Researcher: The target is a MaoC/PaaZ C-terminal domain-containing protein from Pseudomaricurvus alkylphenolicus, and the sequence here may be just one domain of it. The binder is a 91-residue minibinder.

Target sequence: MPDAKTARFDDLGALESMISDEFGQWGKPLTVSQTMIDQFAELSGDRQWIHVDVERAKKESPFRATIAHGLLILALIPSINPQRNQFHFTGYKSAVVYGTGETRFLSPVVAGSRIHARCRLCKVQQHRSGVLTTFQIAVHILESEKPSLICEMKLLYR

Starting binder: GEEELLRALDDMDMADLMAIHEDSGGNPEEAQALVAFVEEVRKLVYKGSTSLTPEETEAGAQAFLDWLRRARARRGGDSRLVRKFARVLNQ

Co-folded model of the target and the binder:
Amino acid sequence: MPDAKTARFDDLGALESMISDEFGQWGKPLTVSQTMIDQFAELSGDRQWIHVDVERAKKESPFRATIAHGLLILALIPSINPQRNQFHFTGYKSAVVYGTGETRFLSPVVAGSRIHARCRLCKVQQHRSGVLTTFQIAVHILESEKPSLICEMKLLYR
Amino acid sequence: GEEELLRALDDMDMADLMAIHEDSGGNPEEAQALVAFVEEVRKLVYKGSTSLTPEETEAGAQAFLDWLRRARARRGGDSRLVRKFARVLNQ
């Protein structure tokens, strides 16, 4: 069992002690299938050939395969982010995604890839409505050293 | 030099990688080879090793520069990559 860092959400000193320049352990992997990419293309309206036209992508894409939308990878973060297994905040009534900070799409996720994520707590702020936390999340294809996506995710605990 | 070029290659993002396709004049084999080289450079920077020999790395770096010079001749400052690599191209 991974050792979760536990504190009340409003104990700013405890939360601040959890801030780190080092990423934690990897979360559970997820396969990004062509079916999933096609579903996101329909949902989002982004049906560009680089995502959905498998035969054309093999021939004409610089990646020799279809690739996931960057925004699909961002949307998948709640299912792969280990944050909730590594940071156990207590005493709040709700936690919501307040927003995102800087988000960069660095490398493609080719269809059929398995991805996983790791995170670190970057910032803790007293907020008018509660406590605002900022996590940095890095998403990689398994065994890839460079992230495919790196972003800041802001969660408001109240 | 070569070190500066390799750091710039490592710093490329998705928009930069897609620009390789655009600046290759629609030649997918060329674009695919250049992207493959970028991926090998990234392994070298992150892992300290690559499947390329030092000689292959130097040759790949020179081929990338030669390709950038052709992209500059075709598109000049309209190329995202020509702008990104301007310091290396002006050496």
């Amino acid at each position: 069992m991974p050792d979760a860092k536990t504190a009340r959400f409003d104990d700013l000193g405890a939360l601040e002690s959890m801030i780190s320049d080092e990423f934690g352990q990897w979360g559970k992997p997820l396969t990004v299938s062509q079916t999933m990419i096609d579903q996101f293309a329909e949902l989002s309206g982004d049906r560009q050939w680089i995502h959905v036209d498998v035969e054309r992508a093999k021939k004409e894409s610089p990646f020799r395969a279809t690739i996931a939308h960057g925004l699909l990878i961002l949307a998948l973060i709640p299912s792969i982010n280990p944050q909730r297994n590594q940071f156990h905040f207590t005493g709040y009534k709700s936690a919501v995604v307040y927003g995102t900070g800087e988000t960069r799409f660095l490398s493609p996720v080719v269809a059929g890839s398995r991805i996983h994520a790791r995170c670190r707590l970057c910032k803790v702020q007293q907020h008018r409505s509660g406590v605002l936390t900022t996590f940095q999340i890095a998403v990689h294809i398994l065994e890839s050293e460079k992230p495919s996506l790196i972003c800041e995710m802001k969660l408001l605990y109240r | 030099g070569e070190e500066e070029l390799l750091r710039a290659l490592d710093d490329m993002d998705m928009a930069d990688l897609m620009a390789i396709h655009e600046d290759s004049g629609g030649n997918p084999e060329e674009a695919q080879a250049l992207v493959a080289f970028v991926e090998e450079v990234r392994k070298l920077v992150y892992k300290g090793s690559t499947s390329l020999t030092p000689e292959e790395t130097e040759a790949g770096a020179q081929a990338f520069l030669d390709w950038l010079r052709r992209a500059r001749a075709r598109r000049g400052g309209d190329s995202r990559l020509v702008r990104k690599f301007a310091r290396v191209l002006n050496q």

What does the binder meet on the target's surface?

Modeller: A greasy patch with charges around it. The target's F63, F105 and L106 supply most of the grease, with P62 and P108 beside them. Around these lie basic residues (K58, K59, R64, R104, K146) and acidic ones (E60, E145).

The binder covers this patch mainly with helices 2 and 3. From helix 2, M14, L17 and M18 reach the target's F63, and H21 sits on its P62. From helix 3, V35 also touches F63, Q32 hydrogen-bonds around K59, S61 and R64, and R42, Y46 and K47 reach toward E145 and K146. D10 and D13, near the start of helix 2, face K146 and L106.

The structures are computed, and every effect on binding discussed here comes from a calculated interface score, not from an experiment.

Researcher: The starting design is the first template. The first candidate carries three swaps in binder helix 3: A31T, Q32E and R42N. How does it do?

Modeller: It is predicted to be deleterious, so the template stays. In the template, the side chain of Q32 hydrogen-bonds to the backbone of target K59 and S61 and also to R64. E32 forms a salt bridge with R64 but loses both backbone bonds, which may be part of the cost. T31 gains contact with target P62, N42 still touches K146, and V35 loses F63. With three swaps together, none can be blamed alone.

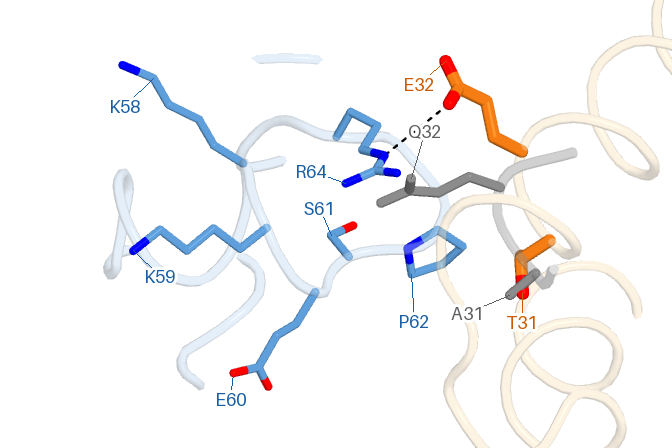
Close-up of Q32E and A31T, with old side chains gray, new ones orange, and target residues K58, K59, E60, S61, P62 and R64 blue. The close-ups each come from a single predicted structure, whose polar contacts are dashed; the text goes by what most predictions agree on, which may be fewer bonds.

Researcher: Next is a single swap at one of those positions, R42T.

Modeller: This one scores above the template and becomes the new template. R42 hydrogen-bonds to target S107, but its positive charge also lies close to that of K146. T42 gives up the hydrogen bond and keeps contact with K146. The likely reason for the gain is relief of that repulsion, and here the swap stands alone.

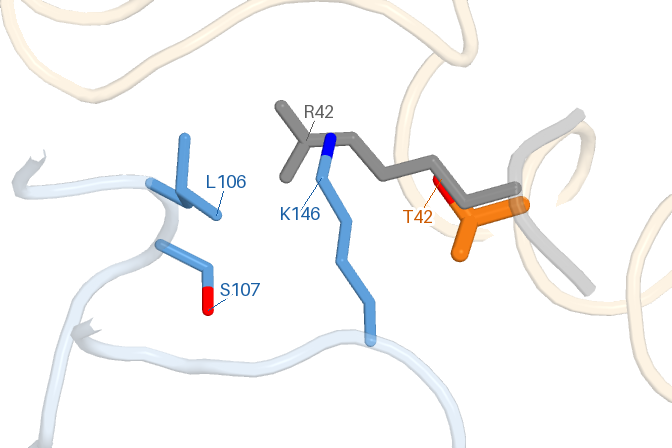
Close-up of R42T, with target residues L106, S107 and K146.

Researcher: What about A33M, also in helix 3?

Modeller: Predicted to be neutral, so the template is unchanged. Neither A33 nor M33 has a steady contact with the target. A larger greasy side chain adds little to an interface it doesn't reach.

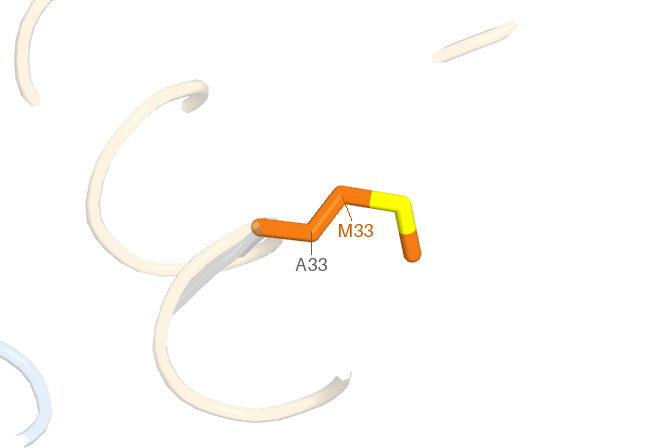
Close-up of A33M, where no target residue is close enough to be drawn.

Researcher: And G60N, in binder helix 4?

Modeller: The model sees no real difference, and G60 stays. This part of the binder makes no steady contact before or after the swap, which fits the flat result.

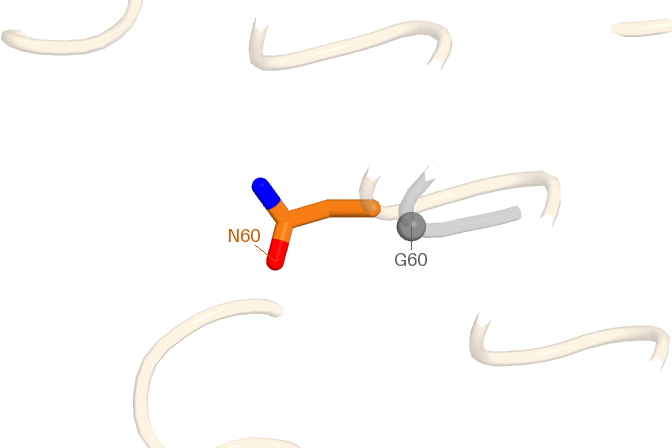
Close-up of G60N, where no target residue is close enough to be drawn.

Researcher: The next candidate combines M12V and D13N in the loop before helix 2 with L17Q in that helix.

Modeller: It is far less likely to bind, by the model, and none of the three is kept. In the template, M12 makes a backbone hydrogen bond to target K146, D13 rests against L106, and L17 sits on F63. The candidate has no reliable predicted pose, so its new contacts can't be read. Polar Q17 facing greasy F63 is a plausible problem, but the trio can't be separated.

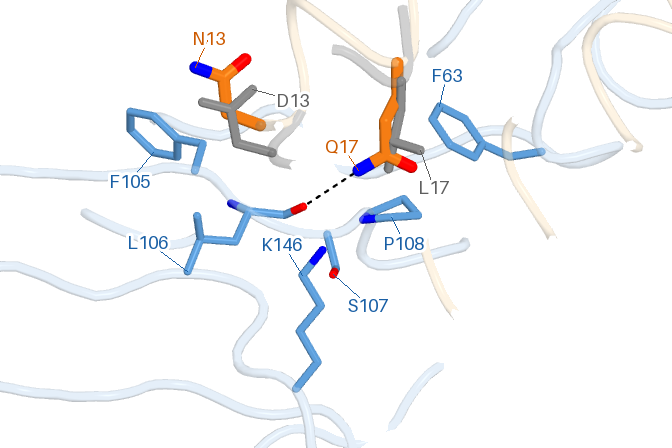
Close-up of L17Q and D13N, with target residues F63, F105, L106, S107, P108 and K146.

Researcher: H21Y, in helix 2, comes on its own.

Modeller: It scores level with the template, which keeps H21. Both side chains rest on target P62. Each offers a flat aromatic ring to the proline, which may be why the model hardly distinguishes them.

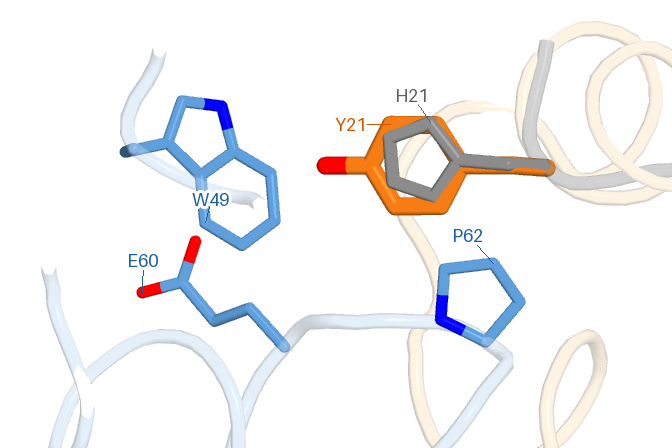
Close-up of H21Y, with target residues W49, E60 and P62.

Researcher: Now D10E in helix 1, with P28S and A31G in helix 3.

Modeller: The trio is predicted to be deleterious, and the template holds. Little changes in the contacts: E10 keeps the backbone hydrogen bond to target K146, and S28 still touches E60 as P28 does. G31 loses A31's slight contact with P62, while H21 gains one with W49. These contacts don't clearly explain the drop.

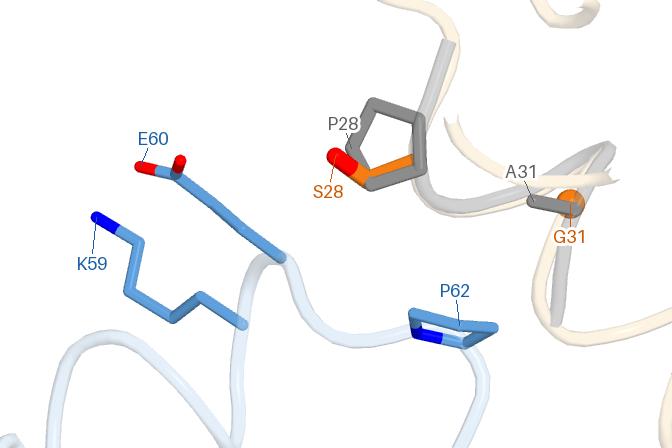
Close-up of P28S and A31G, with target residues K59, E60 and P62.

Researcher: Then D11E, D13E and V35K together.

Modeller: This candidate scores far below the template, so all three are dropped. D11 only grazes target K146, D13 lies against L106, and V35 sits on F63. Again there is no dependable pose for the candidate. D11E and D13E keep their negative charge, whereas V35K puts a positive one where a greasy side chain meets F63. That makes K35 a reasonable suspect, though not an isolated one.

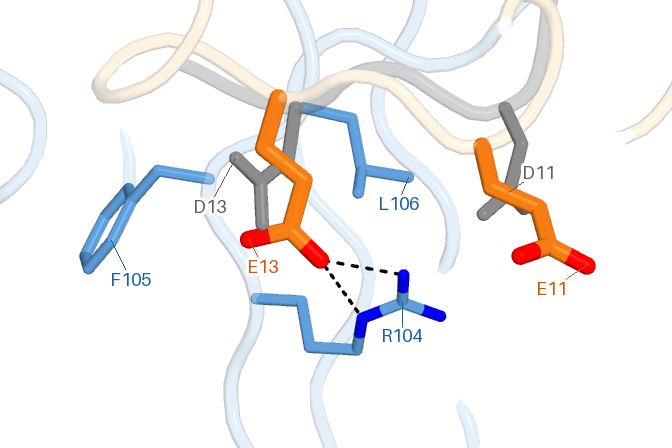
Close-up of D13E and D11E, with target residues R104, F105 and L106.

Researcher: The following candidate has T42S and Y46E in helix 3, plus N90D near the binder's far end.

Modeller: It is predicted to be beneficial, and all three swaps go into the new template. The contacts don't show why. S42 touches target K146 more lightly than T42 does. Y46 lies on both E145 and K146, while E46 keeps only E145, a residue of like charge. Position 90 has no steady contact either way. The gain belongs to the trio.

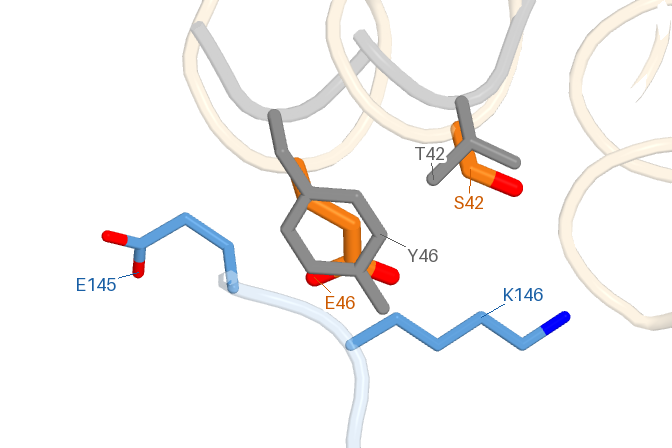
Close-up of Y46E and T42S, with target residues E145 and K146.

Researcher: D78E, in a binder loop?

Modeller: Neutral, by the model, so D78 remains. Neither version has a steady target contact, and the charge is the same, so little should change.

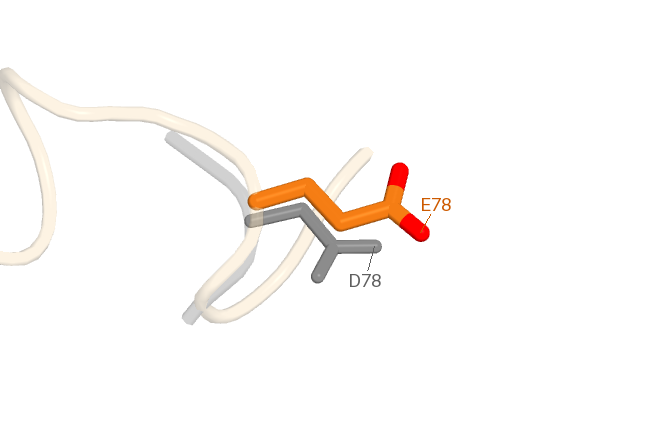
Close-up of D78E, where no target residue is close enough to be drawn.

Researcher: What happens with D13A, H21F and A31L together?

Modeller: They are predicted to be strongly deleterious, and the template keeps D13, H21 and A31. The new side chains do touch the target: A13 meets L106, while F21 and L31 both meet P62. D11 even gains a salt bridge with R104. But L17 and V35 lose F63, and Q32 loses its hydrogen bond to the backbone of K59. Losing greasy contact at F63 probably matters, and the bulk of L31 might contribute, but the swaps aren't separated.

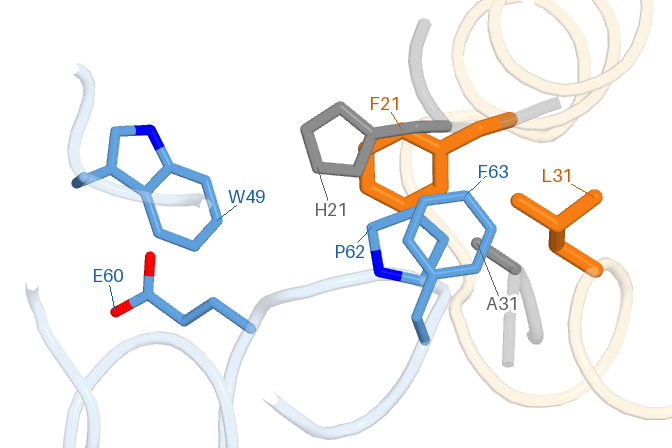
Close-up of H21F and A31L, with target residues W49, E60, P62 and F63.

Researcher: And D10G with D11E in helix 1, plus L17M in helix 2?

Modeller: The candidate is less likely to bind, by the model, and the template stands. M17 keeps target F63 and adds S107 and P108, so contact at that position grows. At the other end, D10's backbone hydrogen bond to K146 is reduced to a light touch by G10. Position 11 has no steady contact before or after. Glycine's flexibility may loosen the segment that holds K146, but the trio leaves this open.

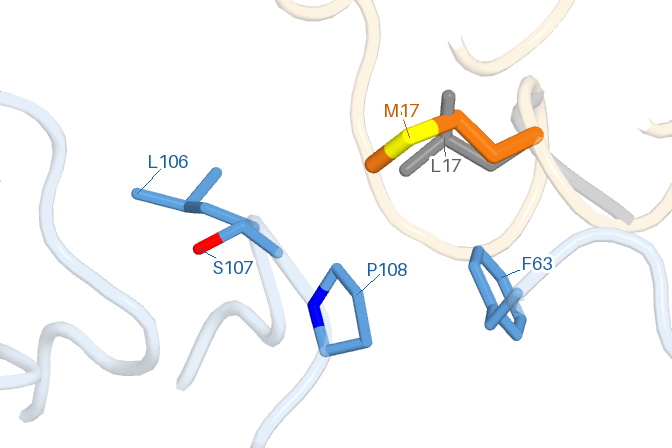
Close-up of L17M, with target residues F63, L106, S107 and P108.

Researcher: Next, M12E in the loop, with A31E and V35I in helix 3.

Modeller: Its score falls far below the template's, so nothing is carried forward. M12 makes a backbone hydrogen bond to target K146, A31 lightly touches P62, and V35 rests on P62 and F63. The candidate's own pose is too uncertain to show what replaces them. V35I is a mild change, greasy for greasy. A31E puts a charge beside a proline and near the acidic E60, which may be unfavorable, but that remains a guess.

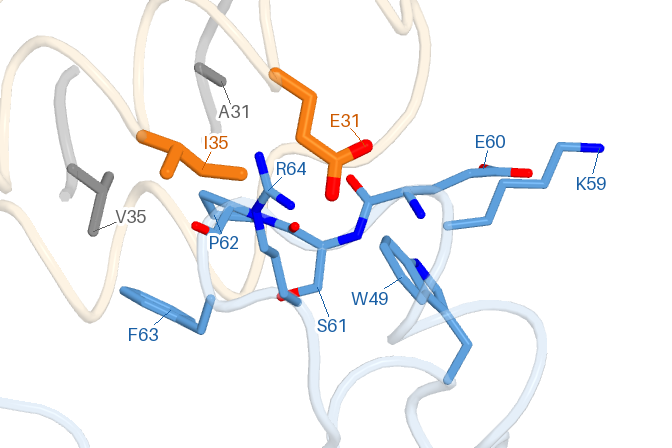
Close-up of V35I and A31E, with the variant laid onto the earlier design's pose and target residues W49, K59, E60, S61, P62, F63 and R64.

Researcher: The next candidate joins E2L in helix 1 to P28V and E46R in helix 3.

Modeller: It scores above the template and replaces it, with all three swaps kept. R46 touches both target E145 and K146, where E46 reaches only E145. Its charge is opposite to that of E145, which may help, even with K146 nearby. V28 stays on E60 as P28 does, and position 2 has no steady contact. D13, unchanged, gains a salt bridge with R104. The credit is shared, since no swap is tested alone.

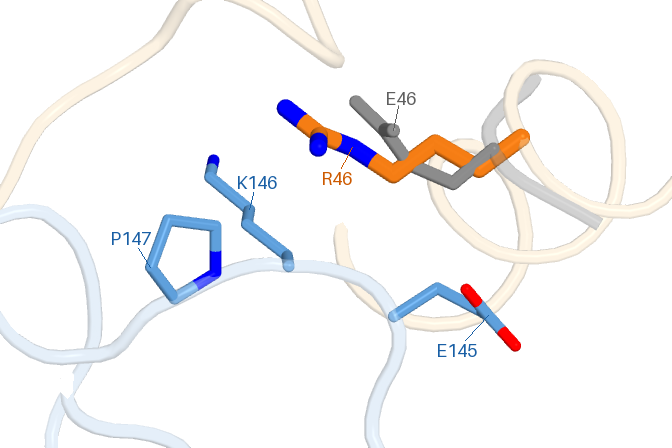
Close-up of E46R, with target residues E145, K146 and P147.

Researcher: Now Q32W in helix 3, with A71V and G77E away from the interface.

Modeller: Predicted to be neutral overall, so the template is kept. W32 holds the hydrogen bond to the backbone of target S61 but loses those to K59's backbone and to R64. In return it lies against K59, P62 and R64. The large aromatic surface may make up for the lost polar contacts. Positions 71 and 77 have no steady contact in either version.

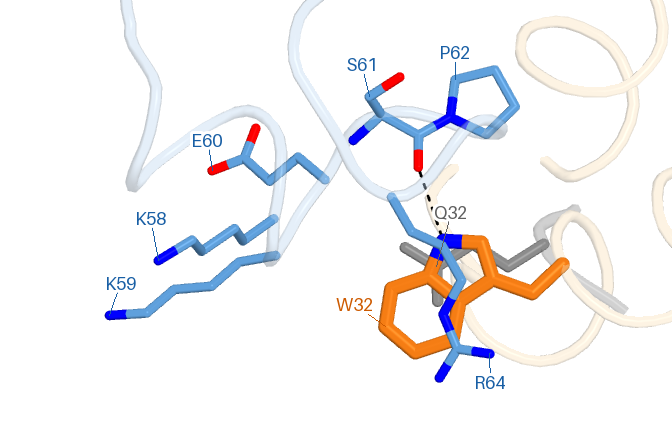
Close-up of Q32W, with target residues K58, K59, E60, S61, P62 and R64.

Researcher: Which design ends up best?

Modeller: The template that gained E2L, P28V and E46R. Relative to the start it carries E2L, P28V, R42S, Y46R and N90D, and it is predicted to be a far better binder.

Final binder: GLEELLRALDDMDMADLMAIHEDSGGNVEEAQALVAFVEEVSKLVRKGSTSLTPEETEAGAQAFLDWLRRARARRGGDSRLVRKFARVLDQ

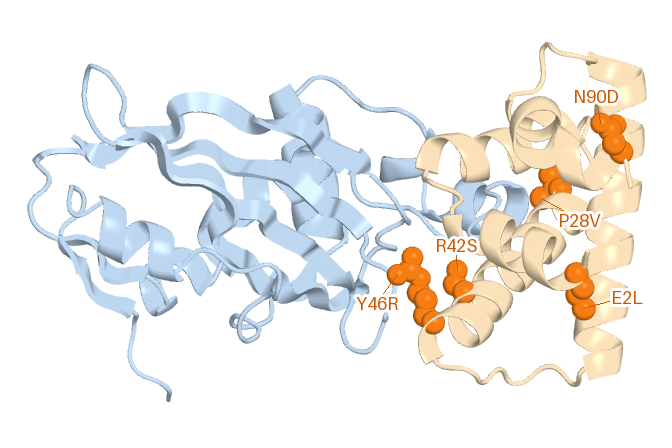
The whole final complex, target pale blue and binder pale orange, with the side chains that differ from the start as orange spheres.

Researcher: So what does this target want from a binder?

Modeller: The predictions favor a greasy core on target F63, built from binder M14, L17, M18 and V35. Polar Q17 and charged K35 both appear in strongly deleterious trios. Even the milder L17M and V35I come in losing groups, so L and V are the safer choices.

Next to that core, position 21 suits a ring on P62: H and Y score alike, while F is unresolved. Position 32 favors a side chain that can hydrogen-bond to the backbone at S61, as Q and W do. E32 loses that bond in a losing trio. Every swap at A31 also sits in a losing group, so small A is the cautious choice.

Near K146, position 42 favors a small, uncharged residue. Removing R42's positive charge is the clearest single lesson, though N42 appears in a losing trio. That rule doesn't extend to position 46, where E and then R each arrive with a gain, R46 perhaps helped by E145.

The stretch from D10 to D13 is best left alone, since every candidate that alters it scores worse, always with other swaps present. Positions 33, 60 and 78, away from the contacts, offer little to gain.